The target was the DUF7352 domain-containing protein from Riemerella anatipestifer.

Target sequence: MNKVVYKYPLLVQGVQFVSLPKGAEILSVQEQHGIPCLWALVNPLAEKEDVRILTSSTGEVFNTKNLKYIGTYQLPGNGFVGHLFKYLD

Starting antibody Fv, numbered sequentially along each chain: VH: EVQLLESGGGLVQPGGSLRLTCATSGFTYNGYFLSWVRQAPGKGLEWVSSYNQASGYTYYADSVKGRFTISRDNSKSTLSLHMNSLRAEDSALYFCAKLEMLPGPSQVFSSWGQGTLVTVSS VL: DIQMTQSPSTLSASVGDRVTITCRASQSIGYSLAWYQQKPGKAPKLLIYTAFELQSGVPSRFSGSGSGTEFTLTISSLQPDDFATYYCQHDDNMRLTFGQGTKVEIK

Predicted starting complex, target first:
């Protein structure tokens, strides 16, 4: 079973959908070239599905029910810090 | 819609300088690079330089490092390429292009201008 | 540095032909390959990214395949609009390289 690590560029916003191959294993969030990216172990040939992602800023109050923490990224330009979660549904 | 319009090409002597400009419009967020790609007459494509819109970092092909400088003026929505110490092998059609980070392992050129011609001749 | 070598350099074909263009990388690049089409006097146009993903608005007669060191662009039934030069491209951590191009000419 051959898998590869892909990056998935993220928007800097609250809730977004990221199209991932089915069976993707989310590894981390880290910026590359100033762009926040979701890094996942994937089969690139699998059918895609939407994964719902939440970005929360430091100090923001939000509902934590049915979320799995992925990681935190920090943008070099404006200093924005984003805490990334995956909705569990 | 993304639009890229190059200008500033012309005839220049070896060792001379030239400034290319690309007017940009239609971008909706900062997750991209603005780039110069050149094509000598009858030849293939060669990447020259990129500017990271999100961070301001710059990247150069080895063939132009130390001679070319890429810059961005966000207030005027322009990308510039300052070319110094020009050589005959720099003669080419220079395209402005959007380099976009798509899902997967790499970046791709998703939008292109029509190019501006630079001729370096004595 | 990673070098991209295309073959053939020039290909003569008729409308309706199946056309295959090859791009070979000097070392394994996984799926990190894109294909572009360039018509005379025009800017290049992105066709395929990630070796096989078709860009929006590109006709389905175009397809890509391969991984590692050898990649192909296939046009299943050549149309008059497809006579052009095709380039493969790799991005090695912001070192961007193109193949030398393959010109598809009318027979």
């Amino acid at each position: 079973m051959n898998k590869v690590v892909y990056k998935y560029p993220l928007l800097v916003q609250g809730v977004q959908f990221v199209s991932l191959p089915k069976g993707a294993e989310i590894l981390s969030v880290q910026e590359q070239h100033g762009i926040p990216c979701l890094w996942a172990l994937v089969n690139p040939l699998a059918e895609k599905e939407d994964v719902r992602i939440l970005t929360s800023s430091t100090g923001e109050v939000f509902n934590t029910k049915n979320l799995k923490y992925i990681g935190t990224y920090q943008l070099p330009g404006n200093g924005f810090v984003g805490h990334l979660f995956k909705y569990l549904d | 819609e993304v639009q890229l319009l190059e200008s500033g090409g012309g005839l220049v002597q070896p060792g001379g300088s030239l400034r290319l400009t690309c007017a940009t419009s239609g971008f909706t967020y900062n997750g991209y690079f603005l780039s110069w790609v050149r094509q000598a007459p009858g030849k293939g494509l060669e990447w020259v330089s990129s500017y990271n819109q999100a961070s301001g970092y710059t990247y150069y092909a080895d063939s132009v490092k130390g001679r070319f400088t890429i810059s961005r003026d966000n207030s005027k929505s322009t990308l510039s390429l300052h070319m110094n110490s020009l050589r005959a092998e720099d003669s080419a059609l220079y395209f402005c292009a959007k380099l976009e980070m798509l899902p997967g392992p790499s970046q791709v050129f998703s939008s292109w201008g029509q190019g501006t011609l630079v001729t370096v001749s004595s | 540095d990673i070098q991209m070598t295309q073959s053939p350099s020039t290909l003569s074909a008729s409308v309706g032909d199946r056309v295959t263009i090859t791009c070979r990388a000097s070392q394994s690049i996984g799926y990190s390959l894109a294909w572009y089409q360039q018509k005379p006097g025009k800017a290049p146009k992105l066709l395929i990214y990630t070796a096989f993903e078709l860009q929006s608005g590109v006709p389905s007669r175009f397809s890509g395949s391969g991984s590692g060191t050898e990649f192909t662009l296939t046009i299943s039934s050549l149309q008059p609009d497809d006579f052009a030069t095709y380039y493969c491209q790799h991005d090695d951590n912001m070192r961007l390289t193109f193949g030398q191009g393959t010109k598809v000419e009318i027979k």

All structures and binding effects described here were predicted by computer, not measured.

## Candidate 1: positions 29 and 106

Heavy-chain Y29→I/S106→N left predicted affinity about the same. In CDR-H1, Y29 had rested against target L11, a contact the shorter isoleucine did not hold. In CDR-H3, serine and asparagine both only grazed target K7, while nearby heavy-chain M101 picked up target Q32. The L11 contact may have been dispensable, or its loss offset. The starting design remained the parent sequence.

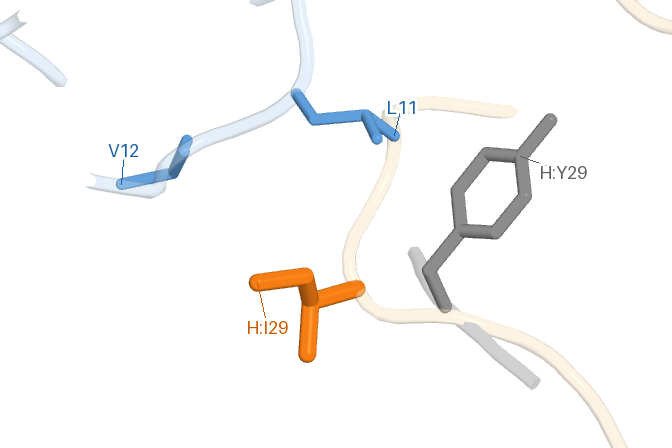
Heavy-chain Y29→I near target L11 and V12, with the old side chain gray, the new one orange and target residues blue. The close-ups each come from a single predicted structure, whose polar contacts are dashed; a bond that most other predictions lack is treated as absent in the text.

## Candidate 2: position 31

Heavy-chain G31→Y made no appreciable difference to predicted affinity. The CDR-H1 glycine had scarcely reached target I35, whereas tyrosine lay against L11, I35 and P36. There was evidently room for a ring, but the added contact brought no benefit, and the mutation was dropped.

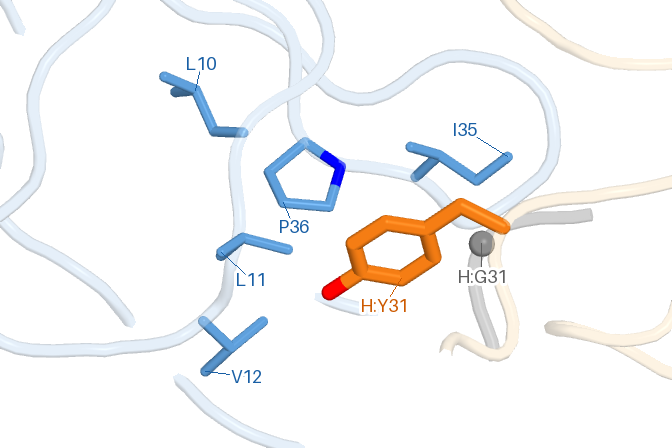
Heavy-chain G31→Y with target L10, L11, V12, I35 and P36.

## Candidate 3: position 55

With heavy-chain S55→V, the antibody was predicted to bind more tightly. The CDR-H2 serine had made no lasting target contact. Valine met P76 in a target loop, and heavy-chain M101 gained contacts with target Q32 and H33. A compact nonpolar side chain plausibly suited the proline ring better than a hydroxyl did. This became the parent sequence.

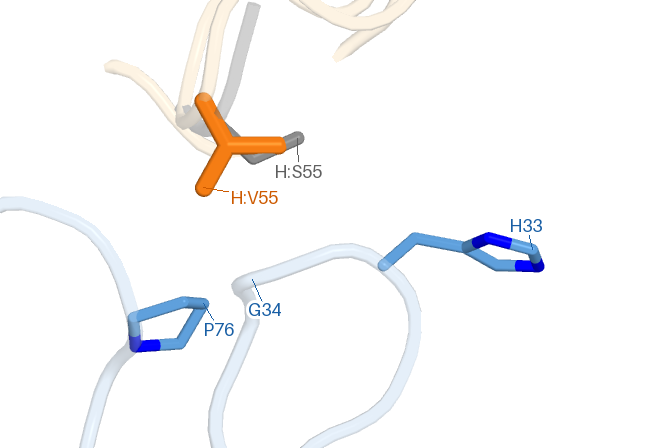
Heavy-chain S55→V with target H33, G34 and P76.

## Candidate 4: position 52

Light-chain F52→Q increased predicted affinity. The CDR-L2 phenylalanine had leaned on target loop residues P44 and L45, which glutamine only brushed. Meanwhile, heavy-chain M101 reached target C37. Giving up the ring may have let the antibody settle better around CDR-H3, although the local contacts alone did not explain the gain. The mutation was carried forward.

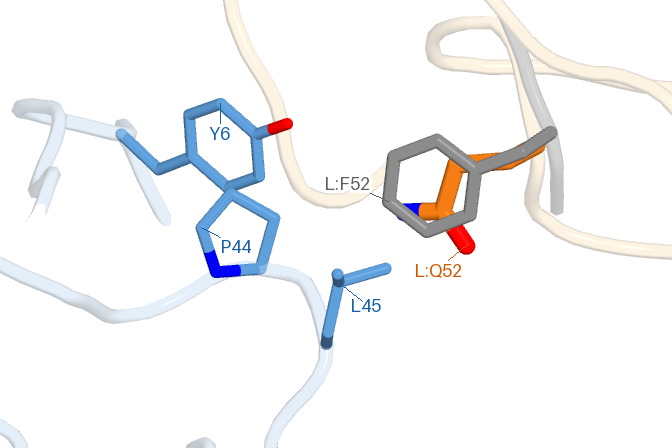
Light-chain F52→Q with target Y6, P44 and L45.

## Candidate 5: position 52

Predicted affinity was essentially unchanged by heavy-chain N52→G. The CDR-H2 asparagine had formed a hydrogen bond to the backbone of target H33, and glycine made no stable contact. That bond apparently contributed little overall, perhaps because water could serve as an equally good partner. The parent sequence kept N52.

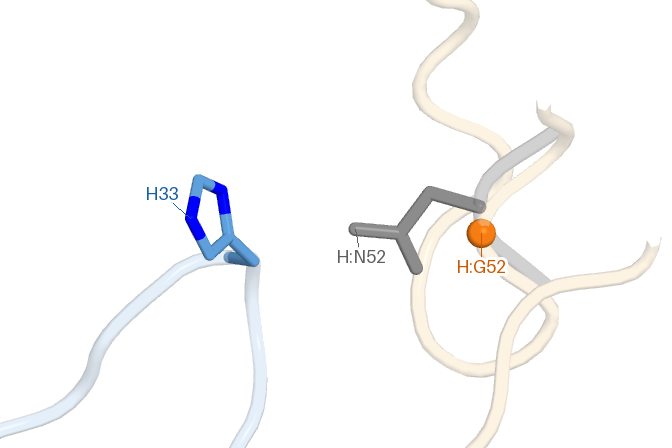
Heavy-chain N52→G beside target H33.

## Candidate 6: position 59

Heavy-chain Y59→F gave a poorer predicted binder and was discarded. This CDR-H2 tyrosine had hydrogen-bonded to target H33 in the starting design, but made only glancing contact in the parent sequence, as did phenylalanine. Elsewhere, heavy-chain M101 lost target C37 and light-chain Y31 lost target Y6. The hydroxyl may therefore have helped position the antibody even without a steady bond.

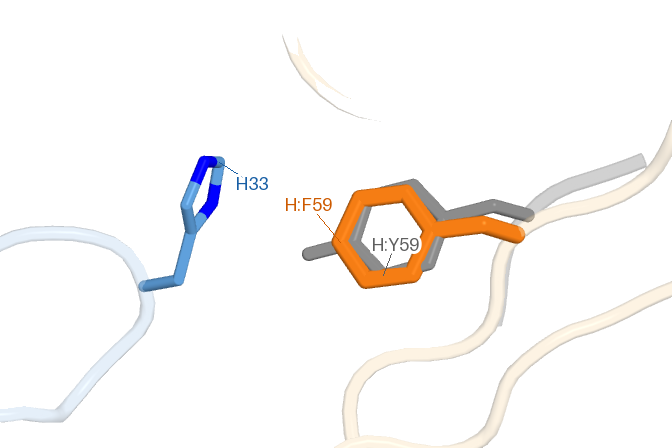
Heavy-chain Y59→F beside target H33.

## Candidate 7: positions 104 and 93

Predicted affinity fell sharply with heavy-chain G104→S/light-chain N93→H. In CDR-H3, G104 had made a backbone-to-backbone hydrogen bond with K7 on a target strand, while N93 in CDR-L3 had only skimmed target H33. The candidate could not be placed reliably on the target. Disruption of the backbone pairing was a plausible cause, but the mutations were not separated, and neither was kept.

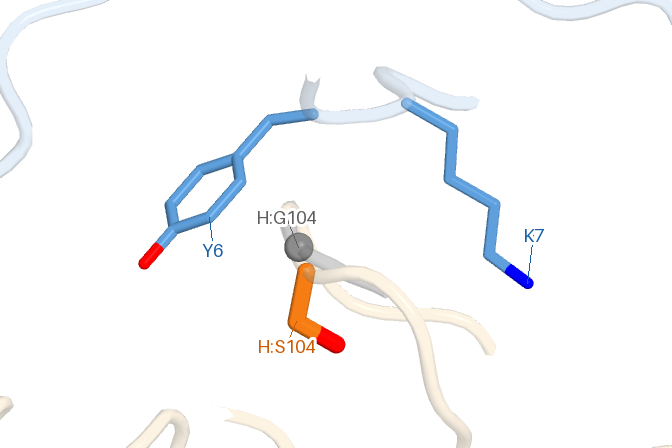
Heavy-chain G104→S with target Y6 and K7.

## Candidate 8: positions 31 and 102

Heavy-chain G31→N/L102→M produced a better predicted binder. Asparagine made firmer contact with target I35 than glycine had. In CDR-H3, methionine stayed at the fringe of target K7 and P9, just as leucine had, and heavy-chain M101 lost target H33. The I35 contact was the visible gain, but tyrosine had also reached I35 without benefit, and neither mutation could be credited alone. Both entered the parent sequence.

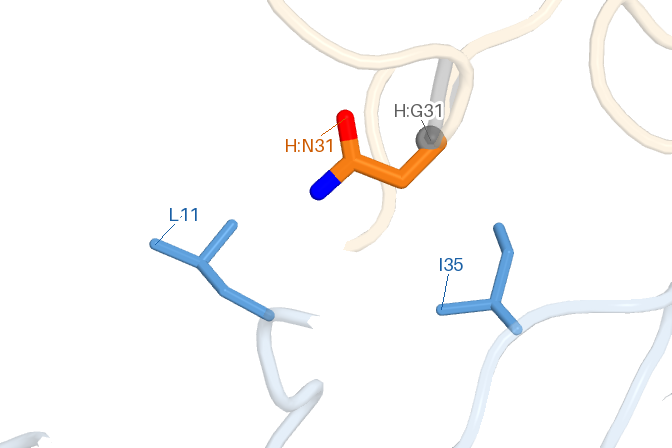
Heavy-chain G31→N with target L11 and I35.

## Candidate 9: positions 104 and 50

The heavy-chain G104→P/light-chain T50→K candidate was predicted to bind far more weakly and was set aside. In the parent sequence, G104 bonded to the backbone of target K7, and T50 in CDR-L2 sat against target Y6. No dependable binding mode emerged for the candidate. Proline lacks a backbone NH and restricts loop shape, while lysine is long and charged, so either could have disturbed the fit along this strand.

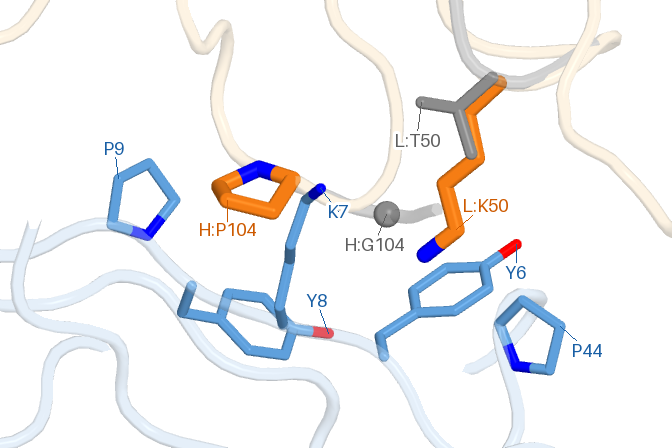
Heavy-chain G104→P/light-chain T50→K laid onto the parent sequence's pose, with target Y6, K7, Y8, P9 and P44.

## Candidate 10: position 104

Heavy-chain G104→M caused a large decrease in predicted affinity and was not retained. The arrangement containing the bond to target K7 gave way to an uncertain placement. Here the glycine substitution was sufficient by itself. Glycine permits close backbone approach and conformations that other residues disfavor, and the loop probably needed one or both.

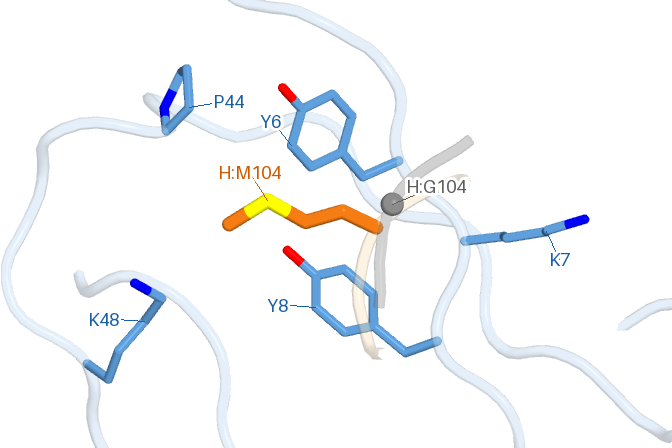
Heavy-chain G104→M with target Y6, K7, Y8, P44 and K48.

## Candidate 11: position 104

With heavy-chain G104→V, predicted affinity was much lower. Again, no well-defined complex replaced the one paired with target K7. Valine is shorter than methionine and generally suits strands, so the result suggested that the difficulty lay in having a side chain here at all. Glycine stayed.

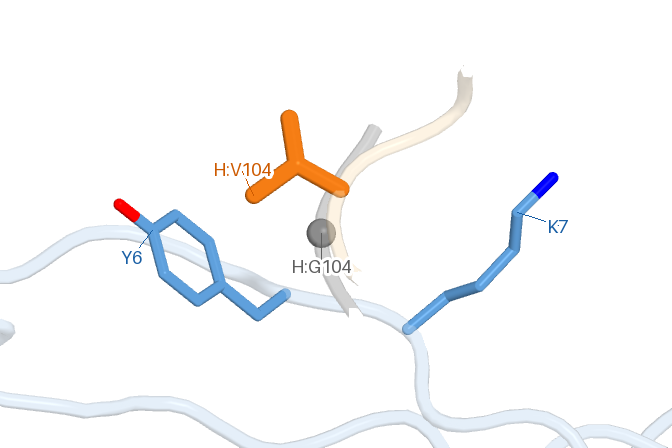
Heavy-chain G104→V with target Y6 and K7.

## Candidate 12: position 33

Heavy-chain F33→S decreased predicted affinity. The CDR-H1 phenylalanine had lain against target H33, which serine failed to engage, and heavy-chain M101 lost target C37. The aromatic ring likely gave the histidine a broad surface that a small polar residue could not supply. The parent sequence retained F33.

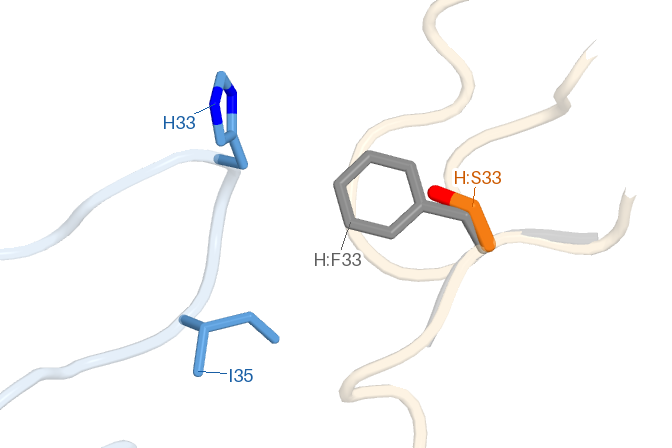
Heavy-chain F33→S with target H33 and I35.

## Candidate 13: position 55

Heavy-chain V55→M was predicted to bind about as tightly as the parent sequence. Methionine preserved valine's contact with target P76 and extended to G34. The flexible chain seemed to be accommodated, but its extra reach offered no advantage, so valine remained.

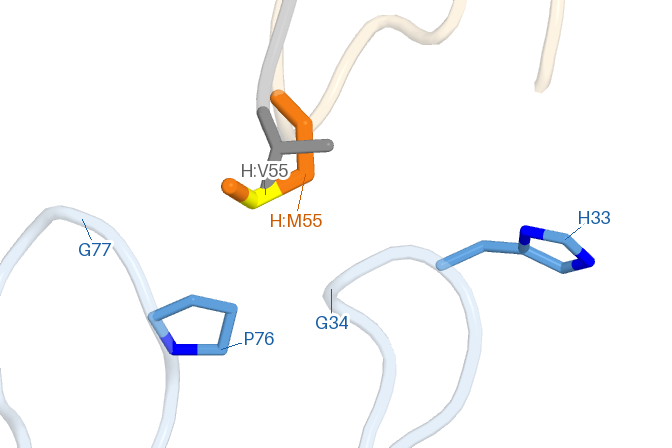
Heavy-chain V55→M with target H33, G34, P76 and G77.

## Candidate 14: position 50

Light-chain T50→M made a far poorer predicted binder. Threonine had fitted against target Y6, whereas methionine made only marginal contact, and heavy-chain M101 lost target C37. The longer side chain may have been unable to fit the space beside Y6 without shifting the interface. The mutation was rejected.

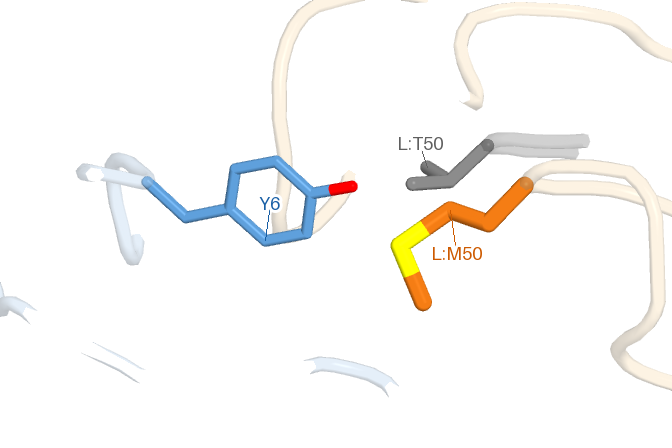
Light-chain T50→M beside target Y6.

## Candidate 15: positions 104 and 53

For heavy-chain G104→E/light-chain E53→D, predicted affinity dropped steeply, and neither mutation was adopted. The parent sequence had both the G104 bond to target K7 and a salt bridge from E53 in CDR-L2 to target K48. The candidate's position on the target was unresolved. Aspartate keeps the charge with less reach, but earlier results suggested that losing glycine was enough, so the effect of E53→D remained unknown.

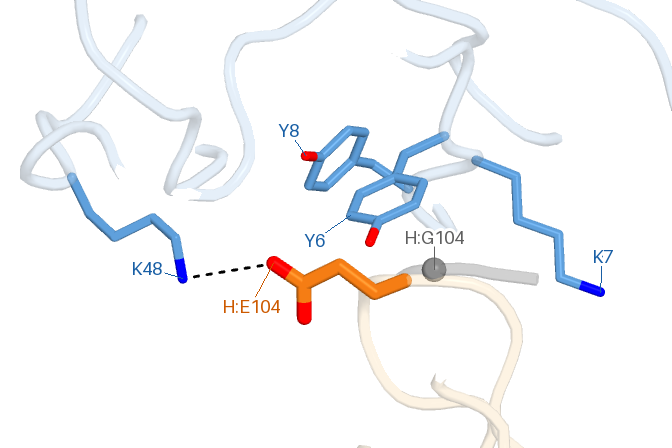
Heavy-chain G104→E with target Y6, K7, Y8 and K48.

## Candidate 16: position 55

The antibody carrying heavy-chain V55→F was predicted to bind more weakly. Phenylalanine touched target G34 and L75 as well as P76. Target H33 also gained a hydrogen bond from heavy-chain Y59 and a contact with light-chain M94. These additions did not explain the decline, though a rigid, bulky ring might have imposed strain that valine and methionine avoided. Valine was kept.

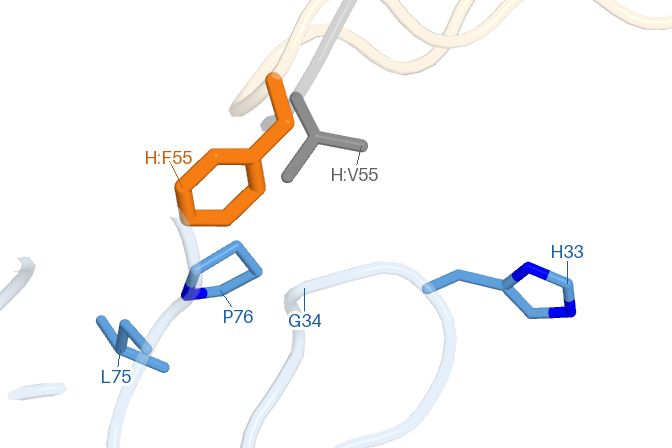
Heavy-chain V55→F with target H33, G34, L75 and P76.

## Candidate 17: position 57

Predicted affinity was higher with heavy-chain Y57→G. Neither residue made a persistent target contact from this CDR-H2 position, so the contacts offered no explanation. An indirect effect on loop shape was possible. The mutation was carried forward.

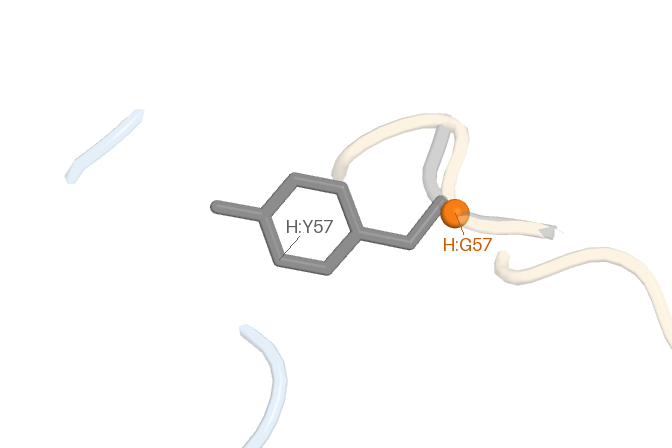
Heavy-chain Y57→G, with no target residue close enough to be drawn.

## Resulting design

Candidate 17 was the best overall, with a confidently modelled interface and much higher predicted affinity than the starting design. It carried heavy-chain G31→N/S55→V/Y57→G/L102→M and light-chain F52→Q.

Final sequence: VH: EVQLLESGGGLVQPGGSLRLTCATSGFTYNNYFLSWVRQAPGKGLEWVSSYNQAVGGTYYADSVKGRFTISRDNSKSTLSLHMNSLRAEDSALYFCAKLEMMPGPSQVFSSWGQGTLVTVSS VL: DIQMTQSPSTLSASVGDRVTITCRASQSIGYSLAWYQQKPGKAPKLLIYTAQELQSGVPSRFSGSGSGTEFTLTISSLQPDDFATYYCQHDDNMRLTFGQGTKVEIK

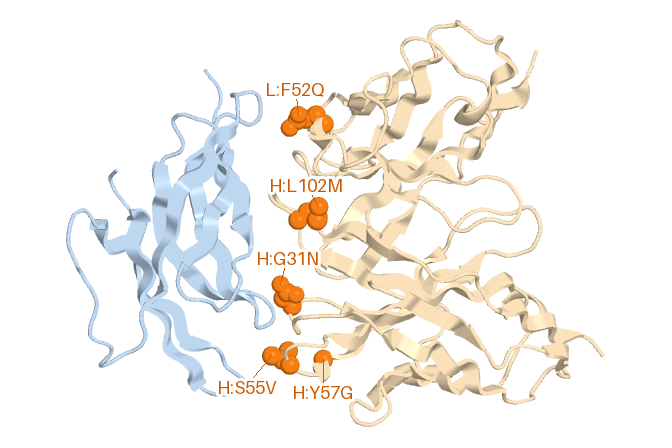
The whole final complex, with the target pale blue, the antibody pale orange and side chains that differ from the start as orange spheres.

## What the predictions favored

The predictions favored a close fit along the target strand from Y6 to P9. Heavy-chain G104 paired with the K7 backbone, flanked by P103 against Y8 and P105 against Y6. Heavy-chain M101 spread its flexible, nonpolar side chain across target K7, P9, Q32, I35 and C37, although it was never varied. On the light chain, small T50 and aromatic Y31 met target Y6, and the acidic E53, never changed alone, paired with K48.

Around target H33, the preferred heavy-chain residues were aromatic F33 and hydroxyl-bearing Y59, while the N52 hydrogen bond appeared expendable. Heavy-chain position 55 suited valine or methionine, though the P76 contact was no longer evident in the final model. Glutamine at light-chain 52, glycine at heavy-chain 57 and the heavy-chain N31/M102 pair were also favored.

The predictions argued most strongly against replacing heavy-chain G104 or putting a long side chain at light-chain 50. They also disfavored serine at heavy-chain 33 and phenylalanine at heavy-chain 55 or 59. Adding contacts with a larger side chain did not by itself raise predicted affinity.